Scientist: The target is a DUF4123 domain-containing protein from Actinomycetes: MLTGRPQPGLSVARLVEHYPRLYHASAAGSWPSLQRHGLLPTTHLVETAELPAERRHELLTRRRTATVELDHPRYGRVVLRDQLPLRPELLSPKLVGVTFEQWLGLLNERVFFWLHPRRLAGLLSARICRDRPFDVLTLDTASLVAAHRERVRLSPINSGSALYPNAAVRGPGTFARIEDYPWAERRRTRPVADAVAELAVIGGVPDLTEHVIAVDRYLGPALTGRLWPEGSLPADPAIG

The starting design is a 69-residue minibinder: ISYSHVSEEKIKKIIELIVKFFKMMGLDKLSAEDQEEIADIVFNKLAGYDLEEIAEILSEGDASLATYN

Here is the predicted structure of the unmutated complex.
């Protein structure tokens, strides 16, 4: 007999019922490459970029304080986002079971989606985004989870940011399998819209186009057009 | 989202201003996760302004800064 108690969790059916769509914002112009190659994590892009060993090591192990552009032999021009909001002085005292470098490794091996349009809309409305163009992908949650169930992880927090001295405790357990997500505990104090902050896929989504419902161009929070599928009406304005 | 136009020094100063804002608004008594989420919201709303503008905005105690649009 196993010694464990039943663990609270979330079924795939319940996840899809609460979060039928996933959202990802990329720099404007990213869609053609994403359509061709998928959404690939930093670790994969760096390890396959044919970089000098010192540069590869730095990109894999150090926090990026600037945007990094690579001329990738397979994927062409790729952009790695800066990690400036992830403050090591605020986060490192709160890490359990990993060093800050190991935490970066967890982030860098994943690609991330928002599960609710309000979180994406809030981000695009930020002052630093208002004059910037984006390609925003809307995905079908059921399709993505069916294809990648074993690599899907849920996070209750924005794992790539640590901007307040009283940071939440973090470690490998921050990224839970769907069935292990502490749904009941989260819902005790949070509405459905806030109960899960991120969906992550370890190793990325090379089959991205099989799960994408729509791609829309935004200028900050303003929807400016539909990139894909062509000739369709733009996505539901719930984002903007 | 890229923050590369915001220097490391500026980010630290914004965080200090946010801490003062939280104390003024009574937000320092919330759970760590709530504080972190609100700090993300406030930071993203303000990081595009210069530091003097940020200090002025936060000194006004605008509670709408702590919520999503």
């Amino acid at each position: 007999m196993l010694t464990g108690r039943p663990q609270p969790g979330l079924s795939v059916a319940r996840l899809v019922e609460h979060y039928p769509r996933l959202y990802h914002a990329s720099a404007a112009g990213s869609w053609p490459s994403l359509q061709r190659h998928g959404l690939l994590p930093t670790t994969h892009l760096v390890e396959t970029a044919e970089l000098p060993a010192e540069r590869r090591h730095e990109l894999l192990t150090r926090r990026r304080t600037a945007t990094v552009e690579l001329d990738h032999p397979r994927y062409g021009r790729v952009v790695l986002r800066d990690q400036l909001p992830l403050r090591p002085e605020l986060l490192s005292p709160k890490l359990v079971g990993v060093t800050f470098e190991q935490w970066l490794g967890l982030l860098n091996e994943r690609v991330f989606f928002w599960l609710h349009p309000r979180r994406l809309a809030g981000l695009l409305s930020a002052r630093i985004c208002r004059d910037r163009p984006f390609d925003v992908l809307t995905l079908d949650t059921a399709s993505l989870v069916a294809a990648h169930r074993e690599r899907v992880r849920l996070s209750p927090i924005n794992s790539g940011s640590a901007l307040y001295p009283n940071a939440a405790v973090r470690g490998p357990g921050t990224f839970a399998r769907i069935e292990d997500y502490p749904w009941a505990e989260r819902r005790r104090t949070r509405p459905v819209a806030d109960a899960v902050a991120e969906l992550a896929v370890i190793g990325g989504v090379p089959d991205l186009t099989e799960h994408v419902i729509a791609v829309d161009r935004y200028l900050g929070p303003a929807l400016t057009g539909r990139l894909w599928p062509e000739g369709s009406l733009p996505a539901d304005p719930a984002i903007g | 989202i890229s923050y590369s136009h915001v220097s490391e020094e500026k980010i630290k100063k914004i965080i200090e201003l946010i801490v003062k804002f939280f104390k003024m608004m009574g937000l320092d008594k919330l759970s760590a996760e709530d504080q972190e989420e609100i700090a993300d919201i406030v930071f993203n709303k303000l990081a595009g302004y210069d530091l003097e503008e940020i200090a002025e905005i936060l000194s006004e105690g605008d509670a709408s800064l702590a919520t999503y649009n």

How does it sit?

Colleague: Every structure and verdict on binding here comes from computation, not experiment. The binder's opening loop hydrogen-bonds to target T67 and D82. Helix 1 lies against target L84, R87 and the loop around Y164. Helix 2 meets that loop too, and pairs acidic side chains with target arginines.

Scientist: In binder helix 2, E37 forms salt bridges with target R119 and R190, near target D194. What does the replacement E37D do?

Colleague: The variant ranks higher and becomes the incumbent, the design that further replacements build on. Both bridges survive, and the shorter side chain probably eases repulsion from D194.

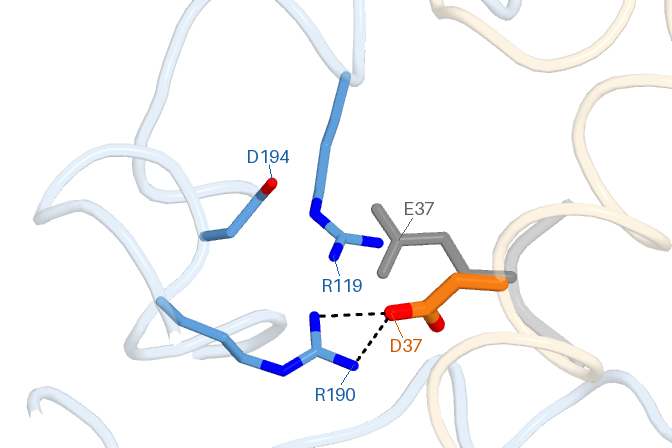
E37D with target R119, R190 and D194, showing the old side chain in gray, the new in orange and target residues in blue. Throughout, dashed lines are the polar contacts of just the one model drawn; only those that persist from model to model count as bonds in the text.

Scientist: What about I15M, I18L and E36D? In helix 1, I15 touches target R87, L90 and L163, and I18 touches Y164. In helix 2, E36 meets target A167, the A168 backbone and R170.

Colleague: This is predicted to bind worse. L18 and D36 keep those partners, but M15 trades R87 and L90 for Y164, and binder E8 and I11 also lose R87. A loosened helix 1 may be responsible.

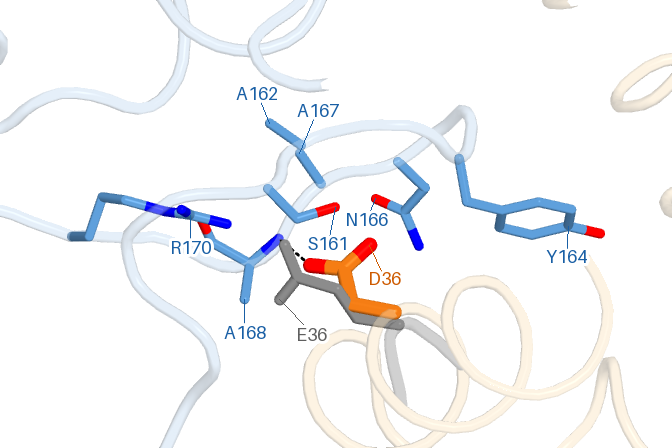
E36D beside target A167, A168 and R170.

Scientist: And A47S, where helix 2 grazes target I128?

Colleague: It ranks lower. Serine makes the same marginal contact, and its hydroxyl presumably suits a hydrophobic neighbour less well.

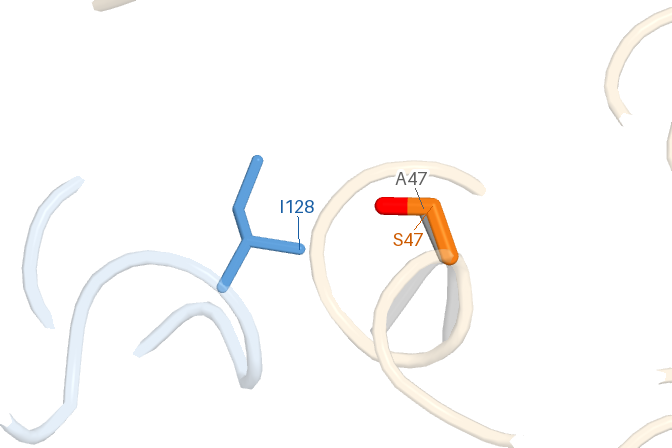
A47S beside target I128.

Scientist: Take A32V, F43Y and Y68V together. In helix 2, A32 rests on target N166 and F43 on L163, while the binder's loop residue Y68 hydrogen-bonds to target R119.

Colleague: That variant ranks far lower. V32 adds target A167 and A168, and Y43 adds P85, but V68 has no lasting contact, and binder S2 and Y3 lose hydrogen bonds to target D82. The extra packing apparently cannot offset those losses.

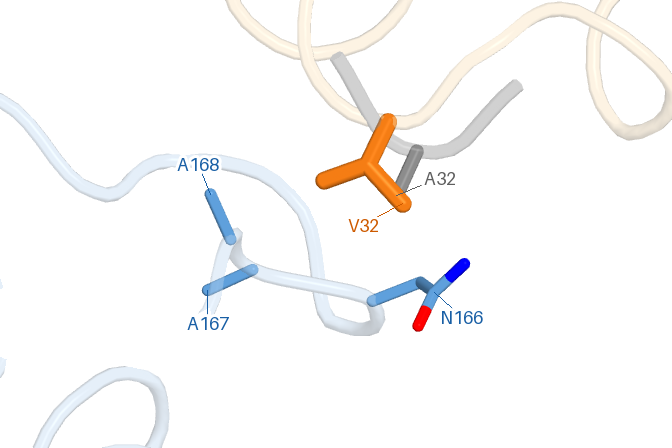
A32V with target N166, A167 and A168.

Scientist: How about I11Q, K12T and Q35F? In helix 1, I11 lies against target L84 and R87, and K12 sits near that arginine's like charge. Q35, in helix 2, hydrogen-bonds to target Y164.

Colleague: Predicted binding is much worse, and no reliable placement emerges. Glutamine makes a hydrophobic contact polar, and phenylalanine cannot supply the hydrogen bond. Either could contribute.

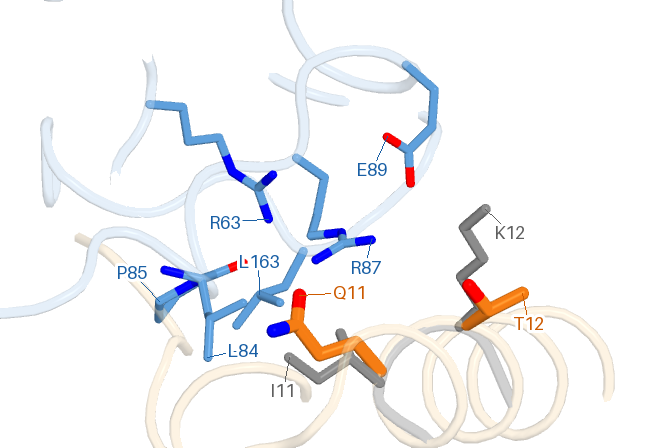
I11Q and K12T laid onto the incumbent's pose, near target L84 and R87.

Scientist: Next come H5G, Q35K and D40E. In the opening loop, H5 touches target I128. Q35 has its Y164 bond, and D40, in helix 2, hydrogen-bonds to target N158 and S161.

Colleague: These rank far lower. The binder's position is too uncertain to read contacts from, so the cause stays open.

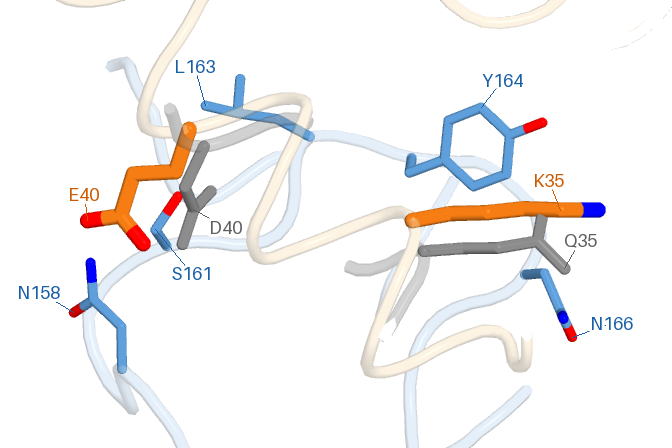
D40E and Q35K laid onto the incumbent's pose, near target N158, S161 and Y164.

Scientist: Suppose D40E comes with I1M and A32P. The binder's terminal I1 nestles among target L123, I128, C129 and F134, and A32 touches N166.

Colleague: The variant ranks lower. M1 loses F134, P32 adds target A168, and E40 keeps N158 but loses S161. Binder E36 also leaves target R170 for the backbone of L163 and Y164. Perhaps the longer acid at 40 disturbs this polar network.

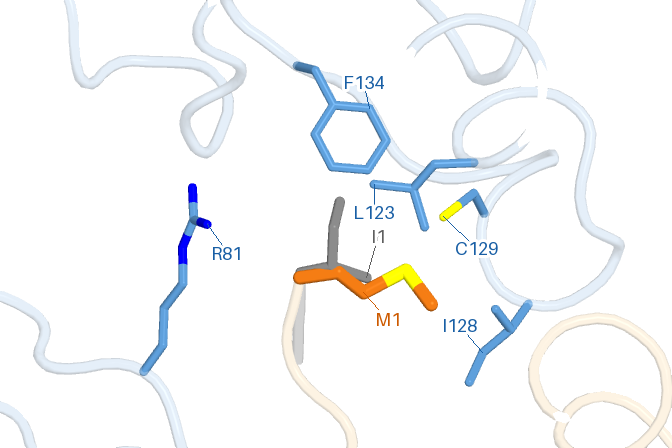
I1M among target L123, I128, C129 and F134.

Scientist: What of Y3R, E8V and G48N? Binder Y3 bonds through its backbone to target D82 and covers L84, P85 and I128. E8, in helix 1, pairs with target R63 and R87. G48, in a loop, skims target R127 and I128.

Colleague: They are predicted to bind much worse, with no dependable pose. Removing an aromatic ring and an acid while adding positive charge plausibly suits this arginine-rich site poorly.

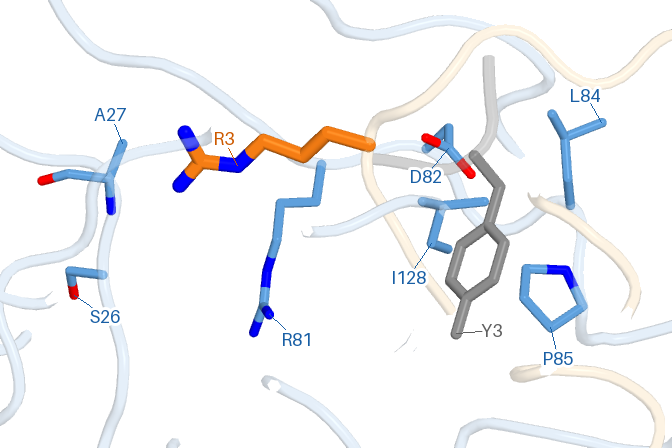
Y3R laid onto the incumbent's pose, near target D82, L84, P85 and I128.

Scientist: And F43L alone, at the contact with target L163?

Colleague: It ranks far lower, and the binder cannot be placed with confidence. Leucine is still hydrophobic, so the ring's shape or reach seems to matter.

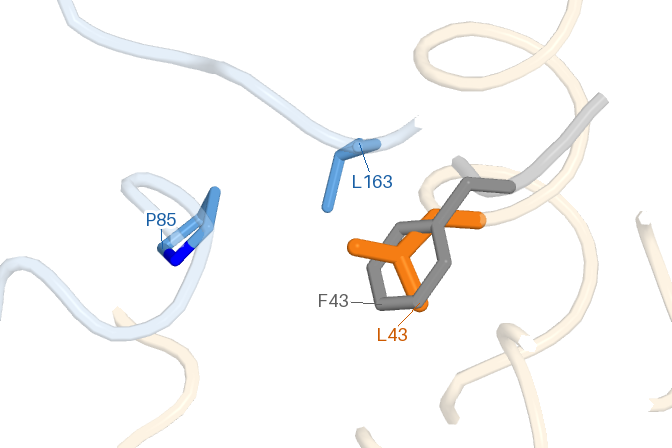
F43L with target P85 and L163.

Scientist: Consider K12L, F22Y and D40E. K12 is near target R87, F22 in helix 1 leans on Y164, and D40 holds N158 and S161.

Colleague: Much worse binding is predicted. L12 only brushes target R87 and E89, and Y22 stays on Y164. Again E40 loses S161 and binder E36 loses target R170. The repetition points toward D40E without isolating it.

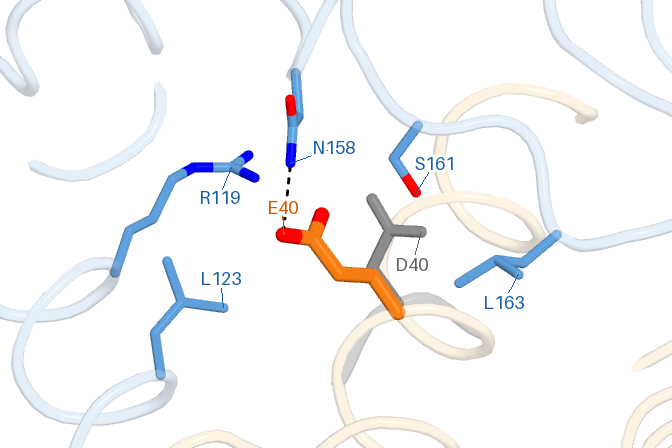
D40E beside target N158 and S161.

Scientist: What happens with I15V, V19W and D37E? I15 spans target R87, L90 and L163, V19 on the same helix touches Y164 and P165, and D37 bridges R119 and R190.

Colleague: The combination ranks far lower. V15 gains Y164 but loses R87 and L90, W19 loses P165, and E37 approaches target D194 again. As with methionine at 15, binder E8 and I11 lose R87, suggesting that isoleucine's shape helps seat helix 1.

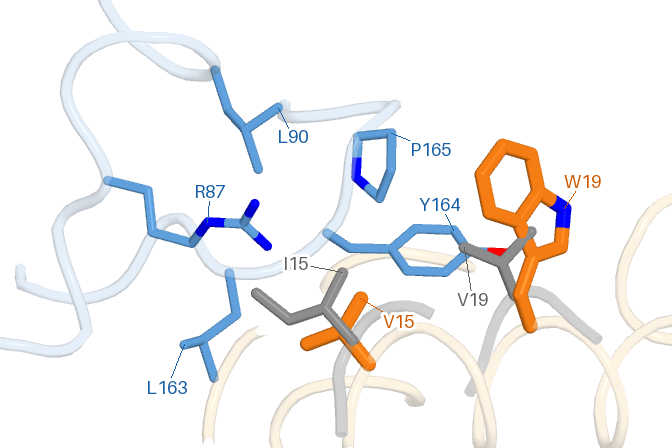
I15V and V19W with target R87, L90, L163, Y164 and P165.

Scientist: How do F22Q, N44Q and A47V fare? F22 rests on target Y164. In helix 2, N44 scarcely reaches target L123, A126 and R127, and A47 grazes I128.

Colleague: They rank higher, and all three enter the incumbent. Q22 still touches Y164, while Q44 now settles against L123 and V47 against I128, although binder D40 loses its bond to target N158. Fuller packing on this hydrophobic patch is a likely reason, but no single replacement can take the credit.

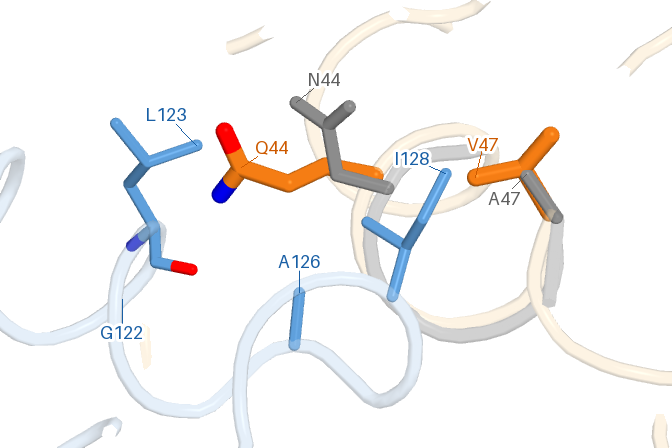
N44Q and A47V beside target L123 and I128.

Scientist: On that incumbent, what about E33N, Q35M and F43M, all in helix 2? E33 touches target I157 and pairs with R186, Q35 bonds to Y164, and F43 meets L163.

Colleague: This variant ranks far lower and has no trustworthy pose. It gives up a charge, a hydrogen-bonding amide and a ring at once, and their effects cannot be separated.

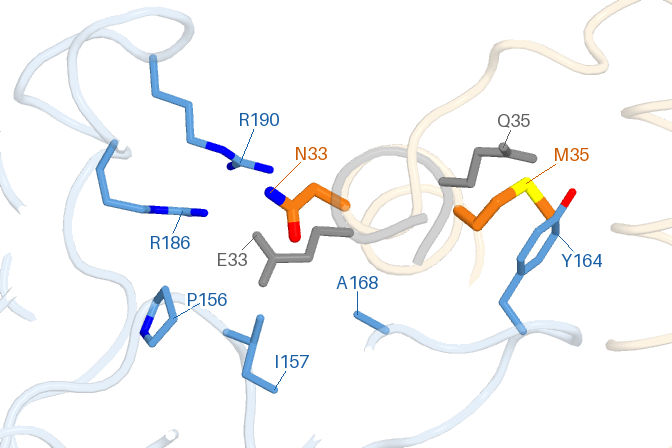
E33N and Q35M laid onto the incumbent's pose, near target I157, Y164 and R186.

Scientist: And Q35K by itself, replacing the glutamine that lies against target Y164 and hydrogen-bonds to it?

Colleague: It is predicted to bind much worse, leaving the placement uncertain. The amide's bond may be important in this background.

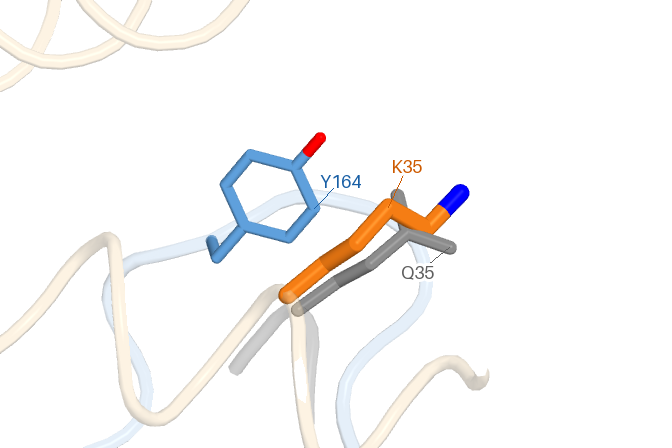
Q35K beside target Y164.

Scientist: What if Q35K comes with Q22F and E60Q? Q22 and Q35 both touch target Y164, while E60, in binder helix 3, has no stable target partner.

Colleague: That ranks higher and becomes the incumbent. F22 and K35 both lie against Y164. Binder D40 regains target N158, binder E53 pairs with target R127, and binder D37, which sits near target D194 in the previous incumbent, is clear of it. Binder K12 is back near target R87, however. The restored ring or the removed charge may help accommodate lysine, but the contacts do not settle why it fares so differently.

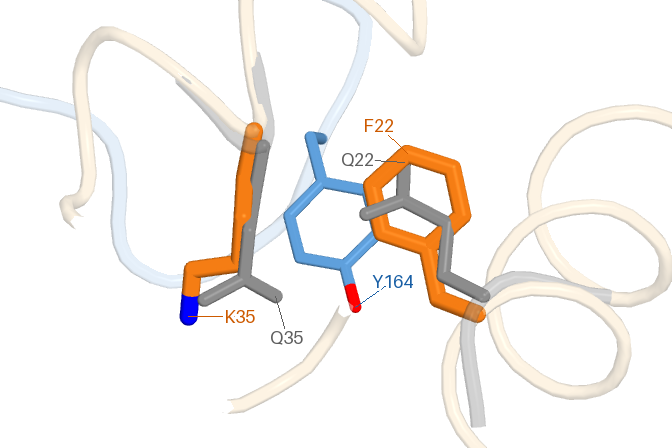
Q35K and Q22F around target Y164.

Scientist: What about E8D, I11K and E36R? E8 pairs with target R63 and R87, I11 touches L84 and R87, and E36 holds A167, A168 and R170.

Colleague: The variant ranks far lower, with no convincing placement. Both new positive charges would face target arginines, so repulsion is a reasonable guess.

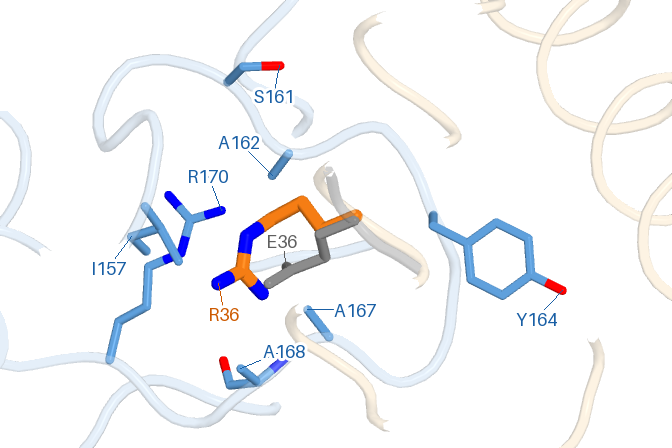
E36R laid onto the incumbent's pose, near target A167, A168 and R170.

Scientist: And F43Y alone, on the ring that meets target L163?

Colleague: Predicted binding is much worse, and the pose is unreliable. Every variant with tyrosine, leucine or methionine here ranks far lower, which suggests the spot prefers an aromatic ring without a hydroxyl.

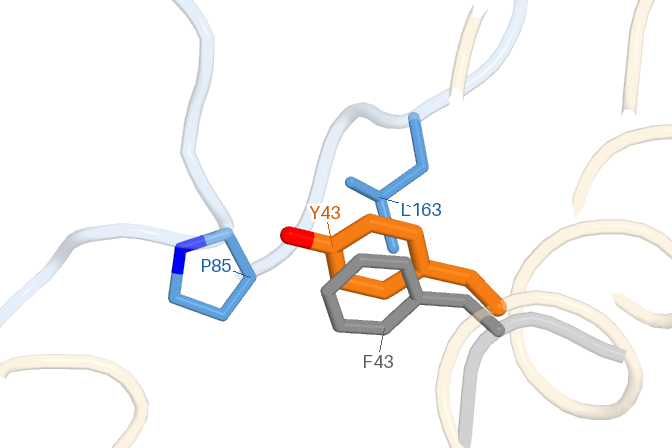
F43Y laid onto the incumbent's pose, near target P85 and L163.

Scientist: Which design is best overall?

Colleague: The incumbent carrying Q35K, E37D, N44Q, A47V and E60Q. It ranks far higher than the start, and its predicted interface is confident: ISYSHVSEEKIKKIIELIVKFFKMMGLDKLSAEDKEDIADIVFQKLVGYDLEEIAEILSQGDASLATYN

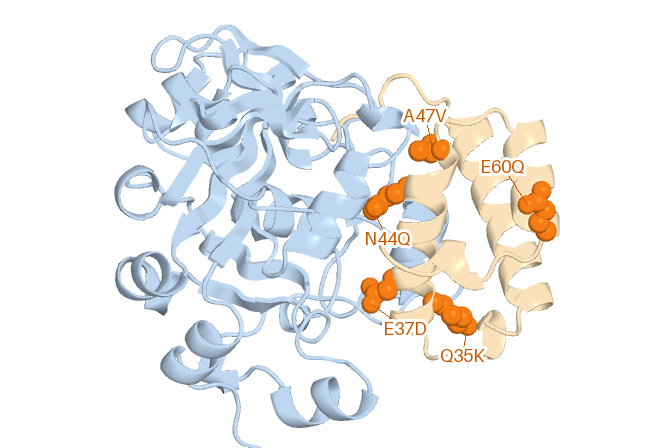
The final complex, with the target pale blue, the binder pale orange and side chains that differ from the start as orange spheres.

Scientist: So what does this target want from a binder?

Colleague: The predictions favor acids facing its arginines: binder E8 at target R63 and R87, E33 at R186, E36 at R170, and the short D37 at R119 and R190. They also favor aspartate at binder position 40, bonding to target N158 and S161.

For packing, they favor binder Y3, I11 and I15 along the target stretch from L84 to L90, V19 and F22 on target Y164, and above all F43 on target L163. Binder Q44 and V47 extend that surface to target L123 and I128. At binder position 35, lysine ranks higher than glutamine only in the company of Q22F and E60Q.

The predictions argue against replacing F43, putting serine at 47, lengthening the acids at 37 and 40, and adding positive charge at 3, 11 or 36. The evidence is clearest at 37, 43 and 47, where single replacements isolate the effect, while most other preferences are inferred from combinations.